# Fitting a nanobody to a Helicobacter DUF2018 protein

An aspartate sits on a helix of the DUF2018 family protein from Helicobacter, offering its carboxylate to nearby hydrogen bond donors. The surrounding site mixes glutamates with hydrophobic side chains, and it was the target for a 124-residue nanobody. All structures and outcomes here were computed rather than measured, so real binding may differ.

Target sequence: MSIDEKVDDELALEMSLEEMAMEVIDMLGVALYFAGAKKPHIEKLIELYSSQMDKFYELLPEDAAYGRDEMIEIIKSLKNDYPQFFHS

Starting nanobody: DVQLVESGGGLVHPGGSLRLSCAASGRYFSVFSIGWFRQAPGKDREFVAAISWGGRKTYYADSVQGRFTISRDNDKNSVYLQMNSLKPEDTAVYYCAALLGRPGSRLDGVAVYWGRGTQVTVSS

A model of the two together, with the target as the first chain:
Amino acid sequence: MSIDEKVDDELALEMSLEEMAMEVIDMLGVALYFAGAKKPHIEKLIELYSSQMDKFYELLPEDAAYGRDEMIEIIKSLKNDYPQFFHS
Amino acid sequence: DVQLVESGGGLVHPGGSLRLSCAASGRYFSVFSIGWFRQAPGKDREFVAAISWGGRKTYYADSVQGRFTISRDNDKNSVYLQMNSLKPEDTAVYYCAALLGRPGSRLDGVAVYWGRGTQVTVSS
């Protein structure tokens, strides 16, 4: 295998950063679905997530953690603030 | 896909002001924070400022703190960089970028989409 073929193969196997970002956004939609979000409202809830995250971090230090546990709490706060978009 | 279009660059004298604009569009553009980066000839691209989509958090590089202000206009889906007290060292191509990642100091997110850039030249 030539060097040019190795580079082409590696580039062909790499996911674009855009594709990865869209997969992350889609997984947020899946998480919302299992949290009880009504299907027609999932896209709206994805859009609201950024504002809800801002609200969640408003009073926290700049170096506060952001991971799975925090994402769960942000989704819970979406349910509390927008109960009309979730199944009871 | 998010699309970003910068405008407002130009030639200005030292001490002058410019306002850069970044118009964002596309599916899920509201999920991304918007940041400004700049690159001078022969130098690495560096962070300038960022604002969360919700608008509650703003971040600035030390070199521009107090001189530059980032803001957003919800009606136009645009982010602005007001640059005051410009210096020759501010000369660069300025890029806006859509960032995905955690909120925090200096915006630890990943730049996913980039604009084409707008030239800012500060010269007498």

In the starting model, the binder's CDR2 loop met that aspartate, the target's Asp54. CDR1 lay against the target's Ile25, Glu43 and Ile46, while CDR3 stretched from the target's Glu18 and Ala21 to its Tyr57 and Tyr66. Each trial mutated the incumbent, the best design so far, and was compared with it.

## Trial 1: threonine in place of Tyr28, arginine in place of Ser52, serine in place of Arg102

Tyr28 lay against the target's Ile25, Glu43 and Ile46, Ser52 hydrogen bonded to its Asp54, and Arg102 touched its Ala64 and Tyr66. With these mutations, the nanobody was predicted to bind worse.

No reliable pose emerged. Each mutation altered an existing contact, so none could be blamed alone.

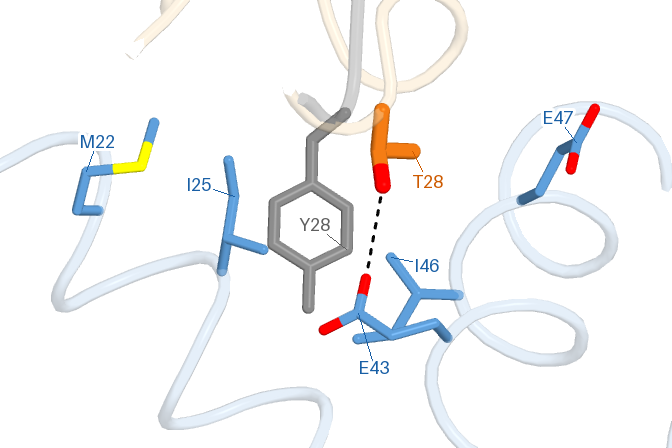
Threonine (orange, new) in place of Tyr28 (gray, old), near the target's Ile25, Glu43 and Ile46 (blue). The close-ups each come from a single predicted structure, whose polar contacts are dashed; some don't hold up in repeat predictions, and the text doesn't count them.

## Trial 2: methionine in place of Ile34, glutamine in place of Trp53, alanine in place of Gly55

Ile34 had no lasting target contact, while Trp53 and Gly55 only grazed the target around Asp54. The variant showed a gain in predicted affinity and became the incumbent.

Gln53 settled against the target's Met53, and the binder's Arg56 and Lys57 gained hydrogen bonds, although its Tyr28 lost one. Met34 and Ala55 added no contact. CDR2 may have seated better without the bulky tryptophan, but the mutations were not tested separately.

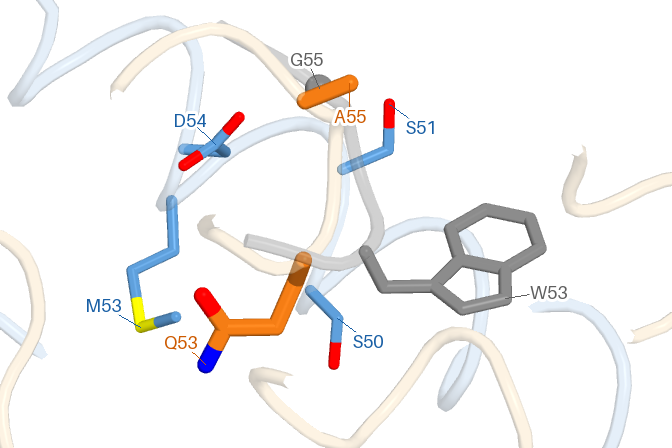
Glutamine in place of Trp53 and alanine in place of Gly55, near the target's Ser50, Met53 and Asp54.

## Trial 3: tyrosine in place of Ala55

Ala55 only brushed the target's Asp54. For the binder carrying tyrosine there, modelled association was disfavored relative to the incumbent.

The variant could not be placed with confidence. Glycine and alanine had both fitted, which suggests that this turn had little room for a ring.

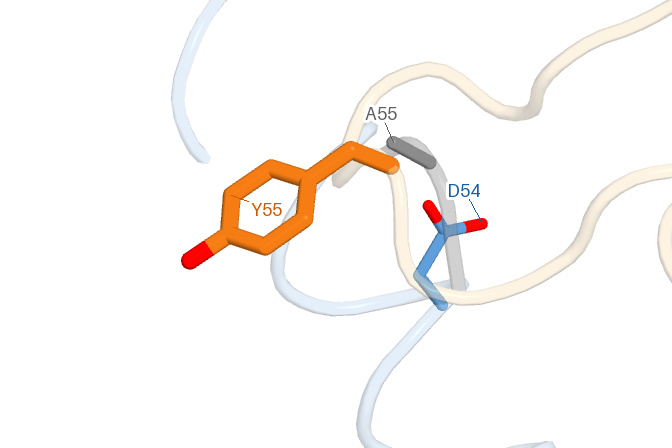
Tyrosine in place of Ala55, beside the target's Asp54.

## Trial 4: methionine in place of Ser52

Ser52 formed a hydrogen bond with the target's Asp54. With methionine there, the nanobody was expected to bind far worse.

There was no dependable pose to inspect. Methionine is longer than serine and lacks its hydroxyl, so it probably both removed the bond and crowded the aspartate.

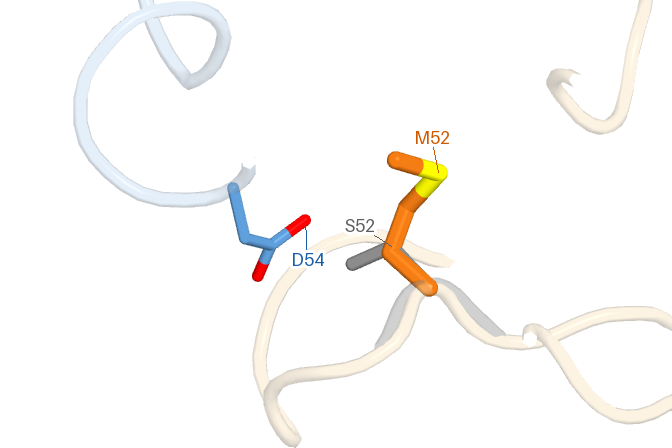
Methionine in place of Ser52, overlaid on the incumbent's pose beside the target's Asp54.

## Trial 5: phenylalanine in place of Val31, lysine in place of Arg56, valine in place of Pro103

Val31 touched the target's Ile25, Arg56 ran along its Asp54, Lys55 and Glu58, and Pro103 nestled among its Met53, Tyr57 and Tyr66. Predicted affinity fell.

Phe31 reached the target's Ile25 and Leu28. Lys56 kept the salt bridge to the target's Glu58 but lost the backbone hydrogen bond to its Asp54, and Val103 made no stable contact. Losing the proline's packing was a plausible cause, though not an isolated one.

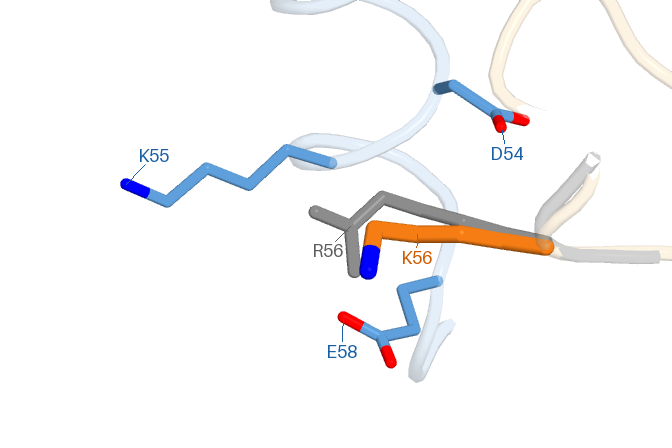
Lysine in place of Arg56, with the target's Asp54, Lys55 and Glu58.

## Trial 6: arginine in place of Ser52, phenylalanine in place of Pro103

Ser52 bonded to the target's Asp54, and Pro103 rested on its Met53, Tyr57 and Tyr66. For the binder carrying both mutations, computed association was less favorable than the incumbent's.

The pose was uncertain. Arginine can pair with aspartate, but both variants containing Arg52 lost, perhaps because fit mattered more than charge. Neither tested it alone.

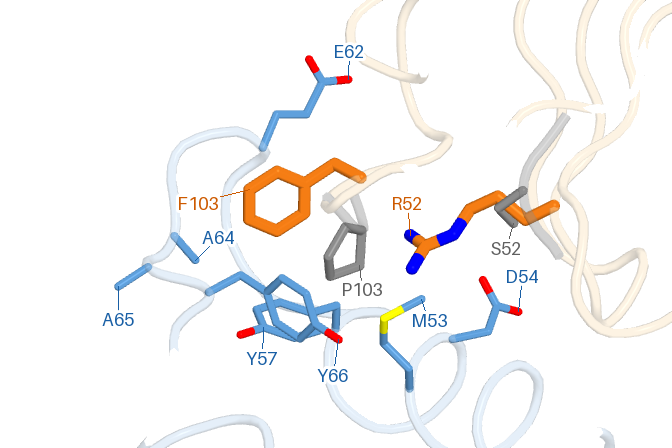
Phenylalanine in place of Pro103 and arginine in place of Ser52, near the target's Met53, Asp54, Tyr57 and Tyr66.

## Trial 7: threonine in place of Gly104, lysine in place of Arg106

Gly104 skimmed the target's Glu62, and Arg106 had no regular partner on the target. With these mutations, the nanobody was predicted to bind better, and both were carried forward.

Thr104 pressed against the target's Tyr57 and Ala64 and hydrogen bonded to the backbone of its Glu62, a residue Lys106 only grazed. The binder's Gln53 left the target's Met53. Threonine may have filled space that glycine left empty, although lysine could also have contributed.

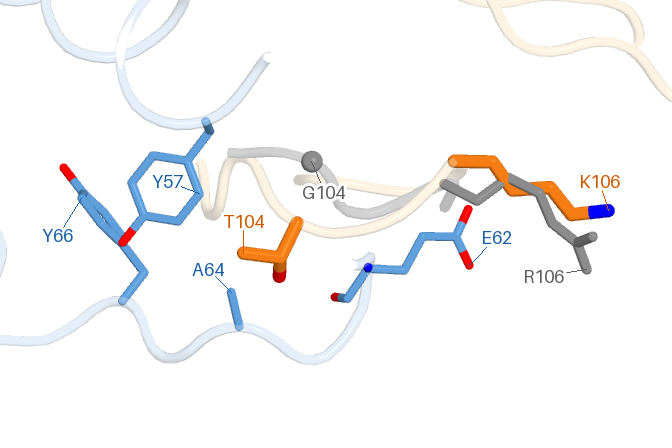
Threonine in place of Gly104 and lysine in place of Arg106, near the target's Tyr57, Glu62 and Ala64.

## Trial 8: glycine in place of Tyr28, alanine in place of Ser52, phenylalanine in place of Gly54

Tyr28 covered the target's Ile25, Glu43 and Ile46, while Ser52 and the Gly54 backbone hydrogen bonded to its Asp54. The variant suffered a large loss of predicted affinity.

The pose shifted. Phe54 found the target's Met53 and Tyr57, but Gly28 hardly touched anything, Ala52 had no partner, and the binder's Arg56 let go of the target's Asp54. New hydrophobic contact apparently could not repay those losses.

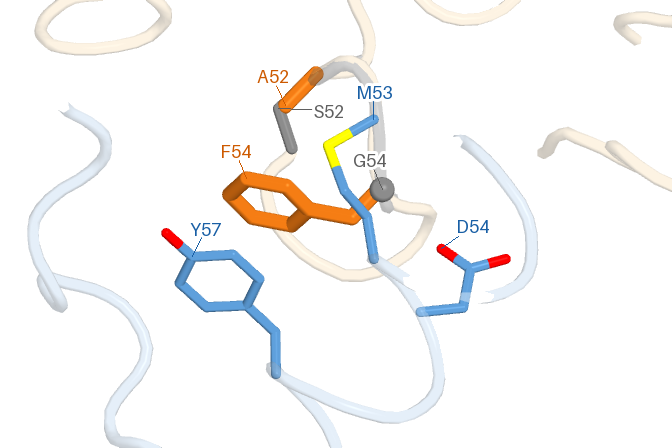
Phenylalanine in place of Gly54 and alanine in place of Ser52, with the old binder overlaid on the new pose near the target's Met53, Asp54 and Tyr57.

## Trial 9: phenylalanine in place of Leu100

Leu100 sat on the target's Ala21 and Val24. For the binder carrying phenylalanine, modelled association was favored over the incumbent, which it replaced.

The ring kept those contacts and extended to the target's Ile25, while the binder's Val112 came off the target's Ala21. The larger side chain probably covered this hydrophobic helix face more fully.

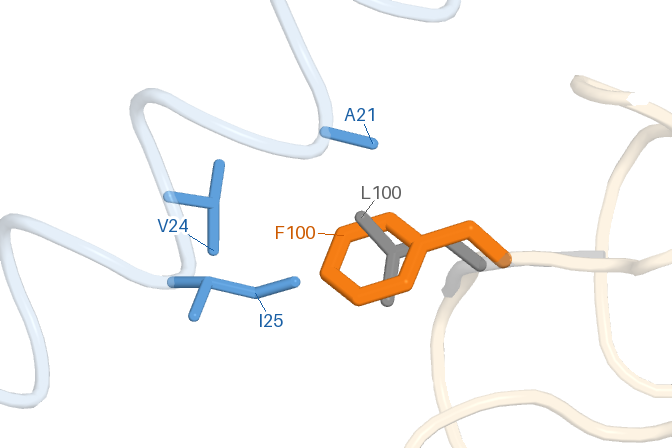
Phenylalanine in place of Leu100, with the target's Ala21, Val24 and Ile25.

## Trial 10: tyrosine in place of Phe32, aspartate in place of Leu99

Phe32 leaned on the target's Met22, and Leu99 had no consistent target contact. With both mutations, the nanobody was expected to bind worse.

Tyr32 merely brushed the target's Met22 and Ile25, Asp99 found no partner, and the binder's Arg102 stopped packing against the target's Tyr66. Either the added hydroxyl or the new charge could have outweighed the hydrogen bonds gained in CDR2.

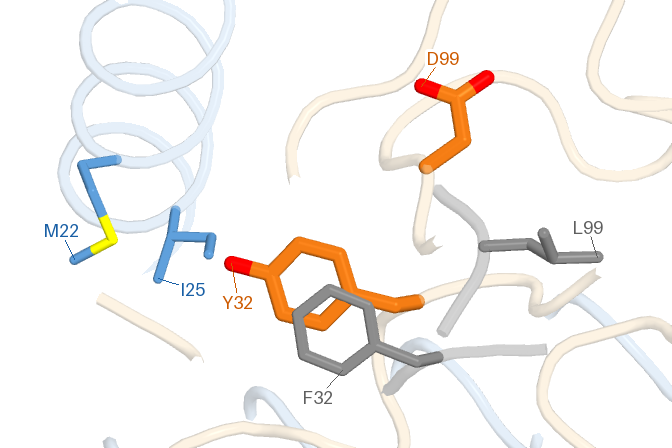
Tyrosine in place of Phe32 and aspartate in place of Leu99, with the target's Met22 and Ile25.

## Trial 11: isoleucine in place of Val31

Val31 rested against the target's Ile25. With isoleucine, predicted affinity dropped sharply.

Ile31 touched both Ile25 and Ile46 of the target, while the binder's Tyr28 lost its packing against the target's Glu43. Crowding within CDR1 was possible, but the contacts did not explain so large a loss.

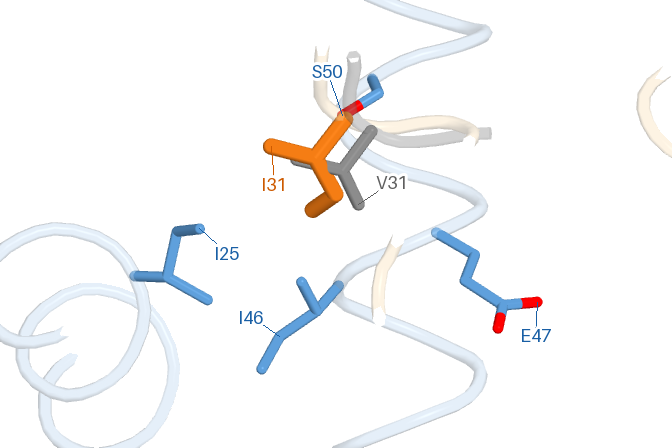
Isoleucine in place of Val31, near the target's Ile25, Ile46 and Ser50.

## Trial 12: tyrosine in place of Phe32, aspartate in place of Leu99, glycine in place of Leu107

Of these residues, only Phe32 steadily touched the target, at Met22. For the binder carrying all three mutations, computed association was disfavored relative to the incumbent.

Tyr32 again made only glancing contact. The binder's Arg102 traded packing against the target's Tyr66 for its Tyr57 and Ala64, and the binder's Pro103 left the target's Met53. Removing the leucines may have loosened CDR3.

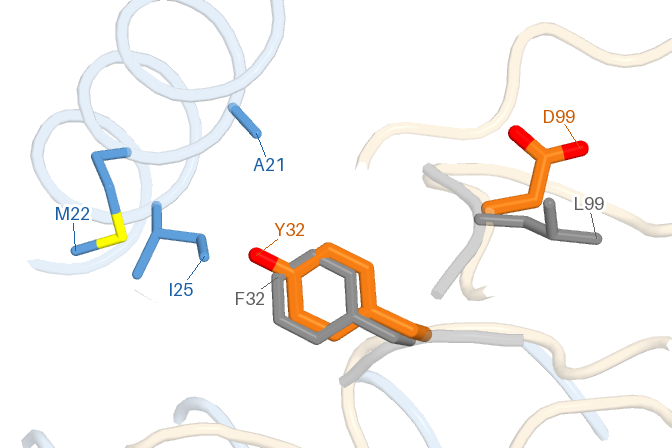
Tyrosine in place of Phe32 and aspartate in place of Leu99, with the target's Ala21, Met22 and Ile25.

## Trial 13: glutamine in place of Tyr28, threonine in place of Ser30, lysine in place of Arg102

Tyr28 spanned the target's Ile25, Glu43 and Ile46, Ser30 skimmed its Glu47 and Ser50, and Arg102 held its Tyr66 through packing and a bond to the backbone. With these mutations, the nanobody was predicted to bind far worse.

Gln28 hydrogen bonded to the target's Glu43 but lacked the ring's packing, Thr30 behaved like serine, and Lys102 scarcely reached the target's Tyr66. Weakening CDR1 and CDR3 together probably accounted for the drop.

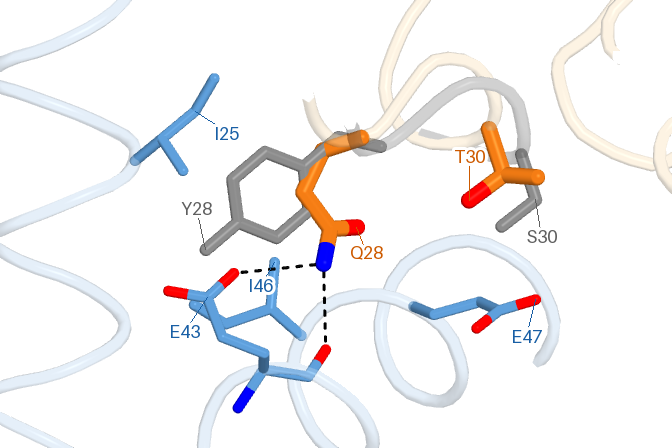
Glutamine in place of Tyr28 and threonine in place of Ser30, near the target's Ile25, Glu43, Ile46 and Glu47.

## Trial 14: alanine in place of Tyr28, lysine in place of Ser30

Tyr28 lay across the target's Ile25, Glu43 and Ile46, with Ser30 lightly touching its Glu47 and Ser50. The variant lost predicted affinity.

Ala28 made no lasting contact. Lys30 leaned on the target's Glu47, and the binder's Arg27 gained a salt bridge to the target's Asp26, but these seemingly could not make up for the missing ring.

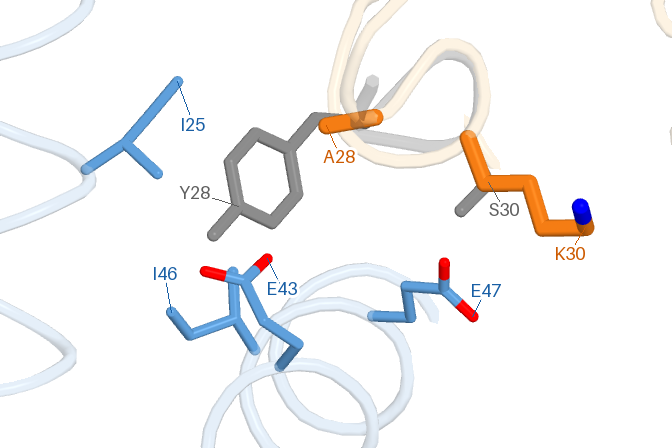
Alanine in place of Tyr28 and lysine in place of Ser30, near the target's Ile25, Glu43, Ile46 and Glu47.

## Trial 15: asparagine in place of Val31, leucine in place of Phe100

Both old residues touched the target's Ile25, and Phe100 also covered its Ala21 and Val24. For the binder carrying this pair, modelled association was less favorable than the incumbent's.

Asn31 hydrogen bonded to the target's Ser50 and Ile46 backbone, and Leu100 kept the ring's partners, but the binder's Pro103 slipped off the target's Met53 and Tyr57. Undoing the gain of trial 9 likely contributed, leaving asparagine's own effect unclear.

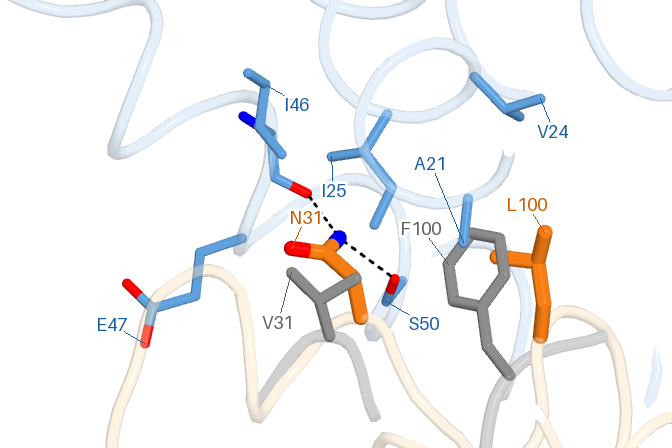
Asparagine in place of Val31 and leucine in place of Phe100, with the target's Ala21, Val24, Ile25, Ile46 and Ser50.

## Trial 16: alanine in place of Arg56, tryptophan in place of Ala111

Arg56 formed a salt bridge with the target's Glu58, close to its like-charged Lys55, and Ala111 grazed its Leu17. Predicted affinity declined.

Ala56 kept the backbone bond to the target's Asp54 but could not form the salt bridge, and Trp111 found no steady partner. The bridge may have been worth more than relief from the repulsion, though tryptophan could have carried its own cost.

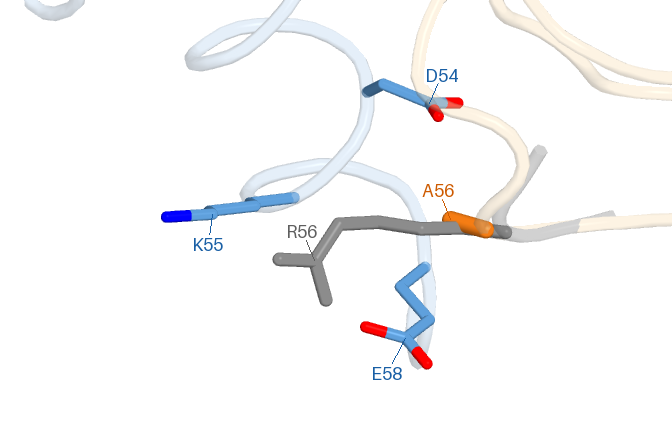
Alanine in place of Arg56, with the target's Asp54, Lys55 and Glu58.

## Trial 17: aspartate in place of Leu99

Leu99 had no persistent contact with the target. With this mutation alone, the nanobody was expected to bind worse.

Asp99 stayed clear of the target too, yet the binder's Arg102 lost its packing against the target's Tyr66, as in every variant with this aspartate. Leucine probably helped hold CDR3 in shape.

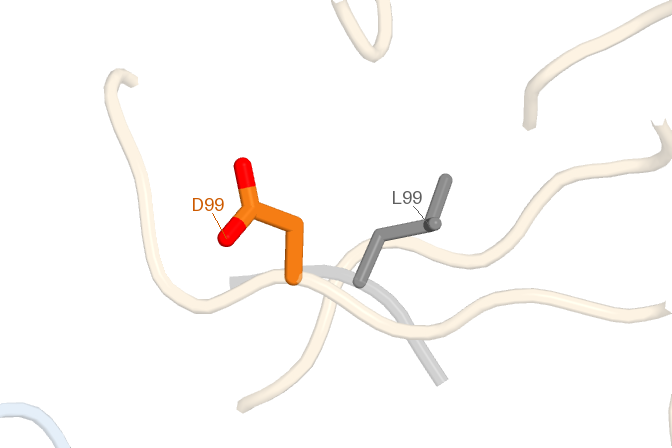
Aspartate in place of Leu99, with no target residue near enough to draw.

## The final design

The best design came from trial 9 and was predicted to bind far better than the start, with moderate confidence in its interface. It carried Met34, Gln53 and Ala55 from trial 2, Thr104 and Lys106 from trial 7, and Phe100.

Final sequence: DVQLVESGGGLVHPGGSLRLSCAASGRYFSVFSMGWFRQAPGKDREFVAAISQGARKTYYADSVQGRFTISRDNDKNSVYLQMNSLKPEDTAVYYCAALFGRPTSKLDGVAVYWGRGTQVTVSS

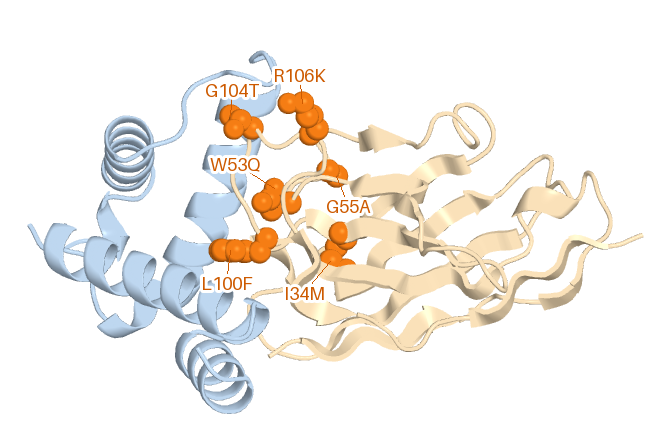
The final complex, with the target pale blue, the binder pale orange and the mutated side chains as orange spheres.

## What this target wants from a binder

Around the target's Asp54, the predictions favored a compact CDR2: a serine hydroxyl at 52, small residues at 54 and 55, and Arg56 reaching the target's Glu58. Bulk at binder positions 52 or 55 was disfavored even alone.

On the target's hydrophobic patch of Ala21, Val24, Ile25 and Ile46, they favored the binder's aromatic Tyr28 and Phe100, with valine at 31. Phe100 was the only gain traced to a single mutation. Every variant lacking Tyr28 lost, though each carried other changes.

Near the target's Tyr57 and its loop from Glu62 to Tyr66, they favored the binder's Arg102, Pro103 and Thr104 for packing, alongside Lys106, which formed a salt bridge with the target's Glu62 in the final model.

The predictions argued against enlarging the binder's Val31 or putting a negative charge at its position 99. An extra contact did not guarantee a better design, and a residue that never steadily touched the target could still matter.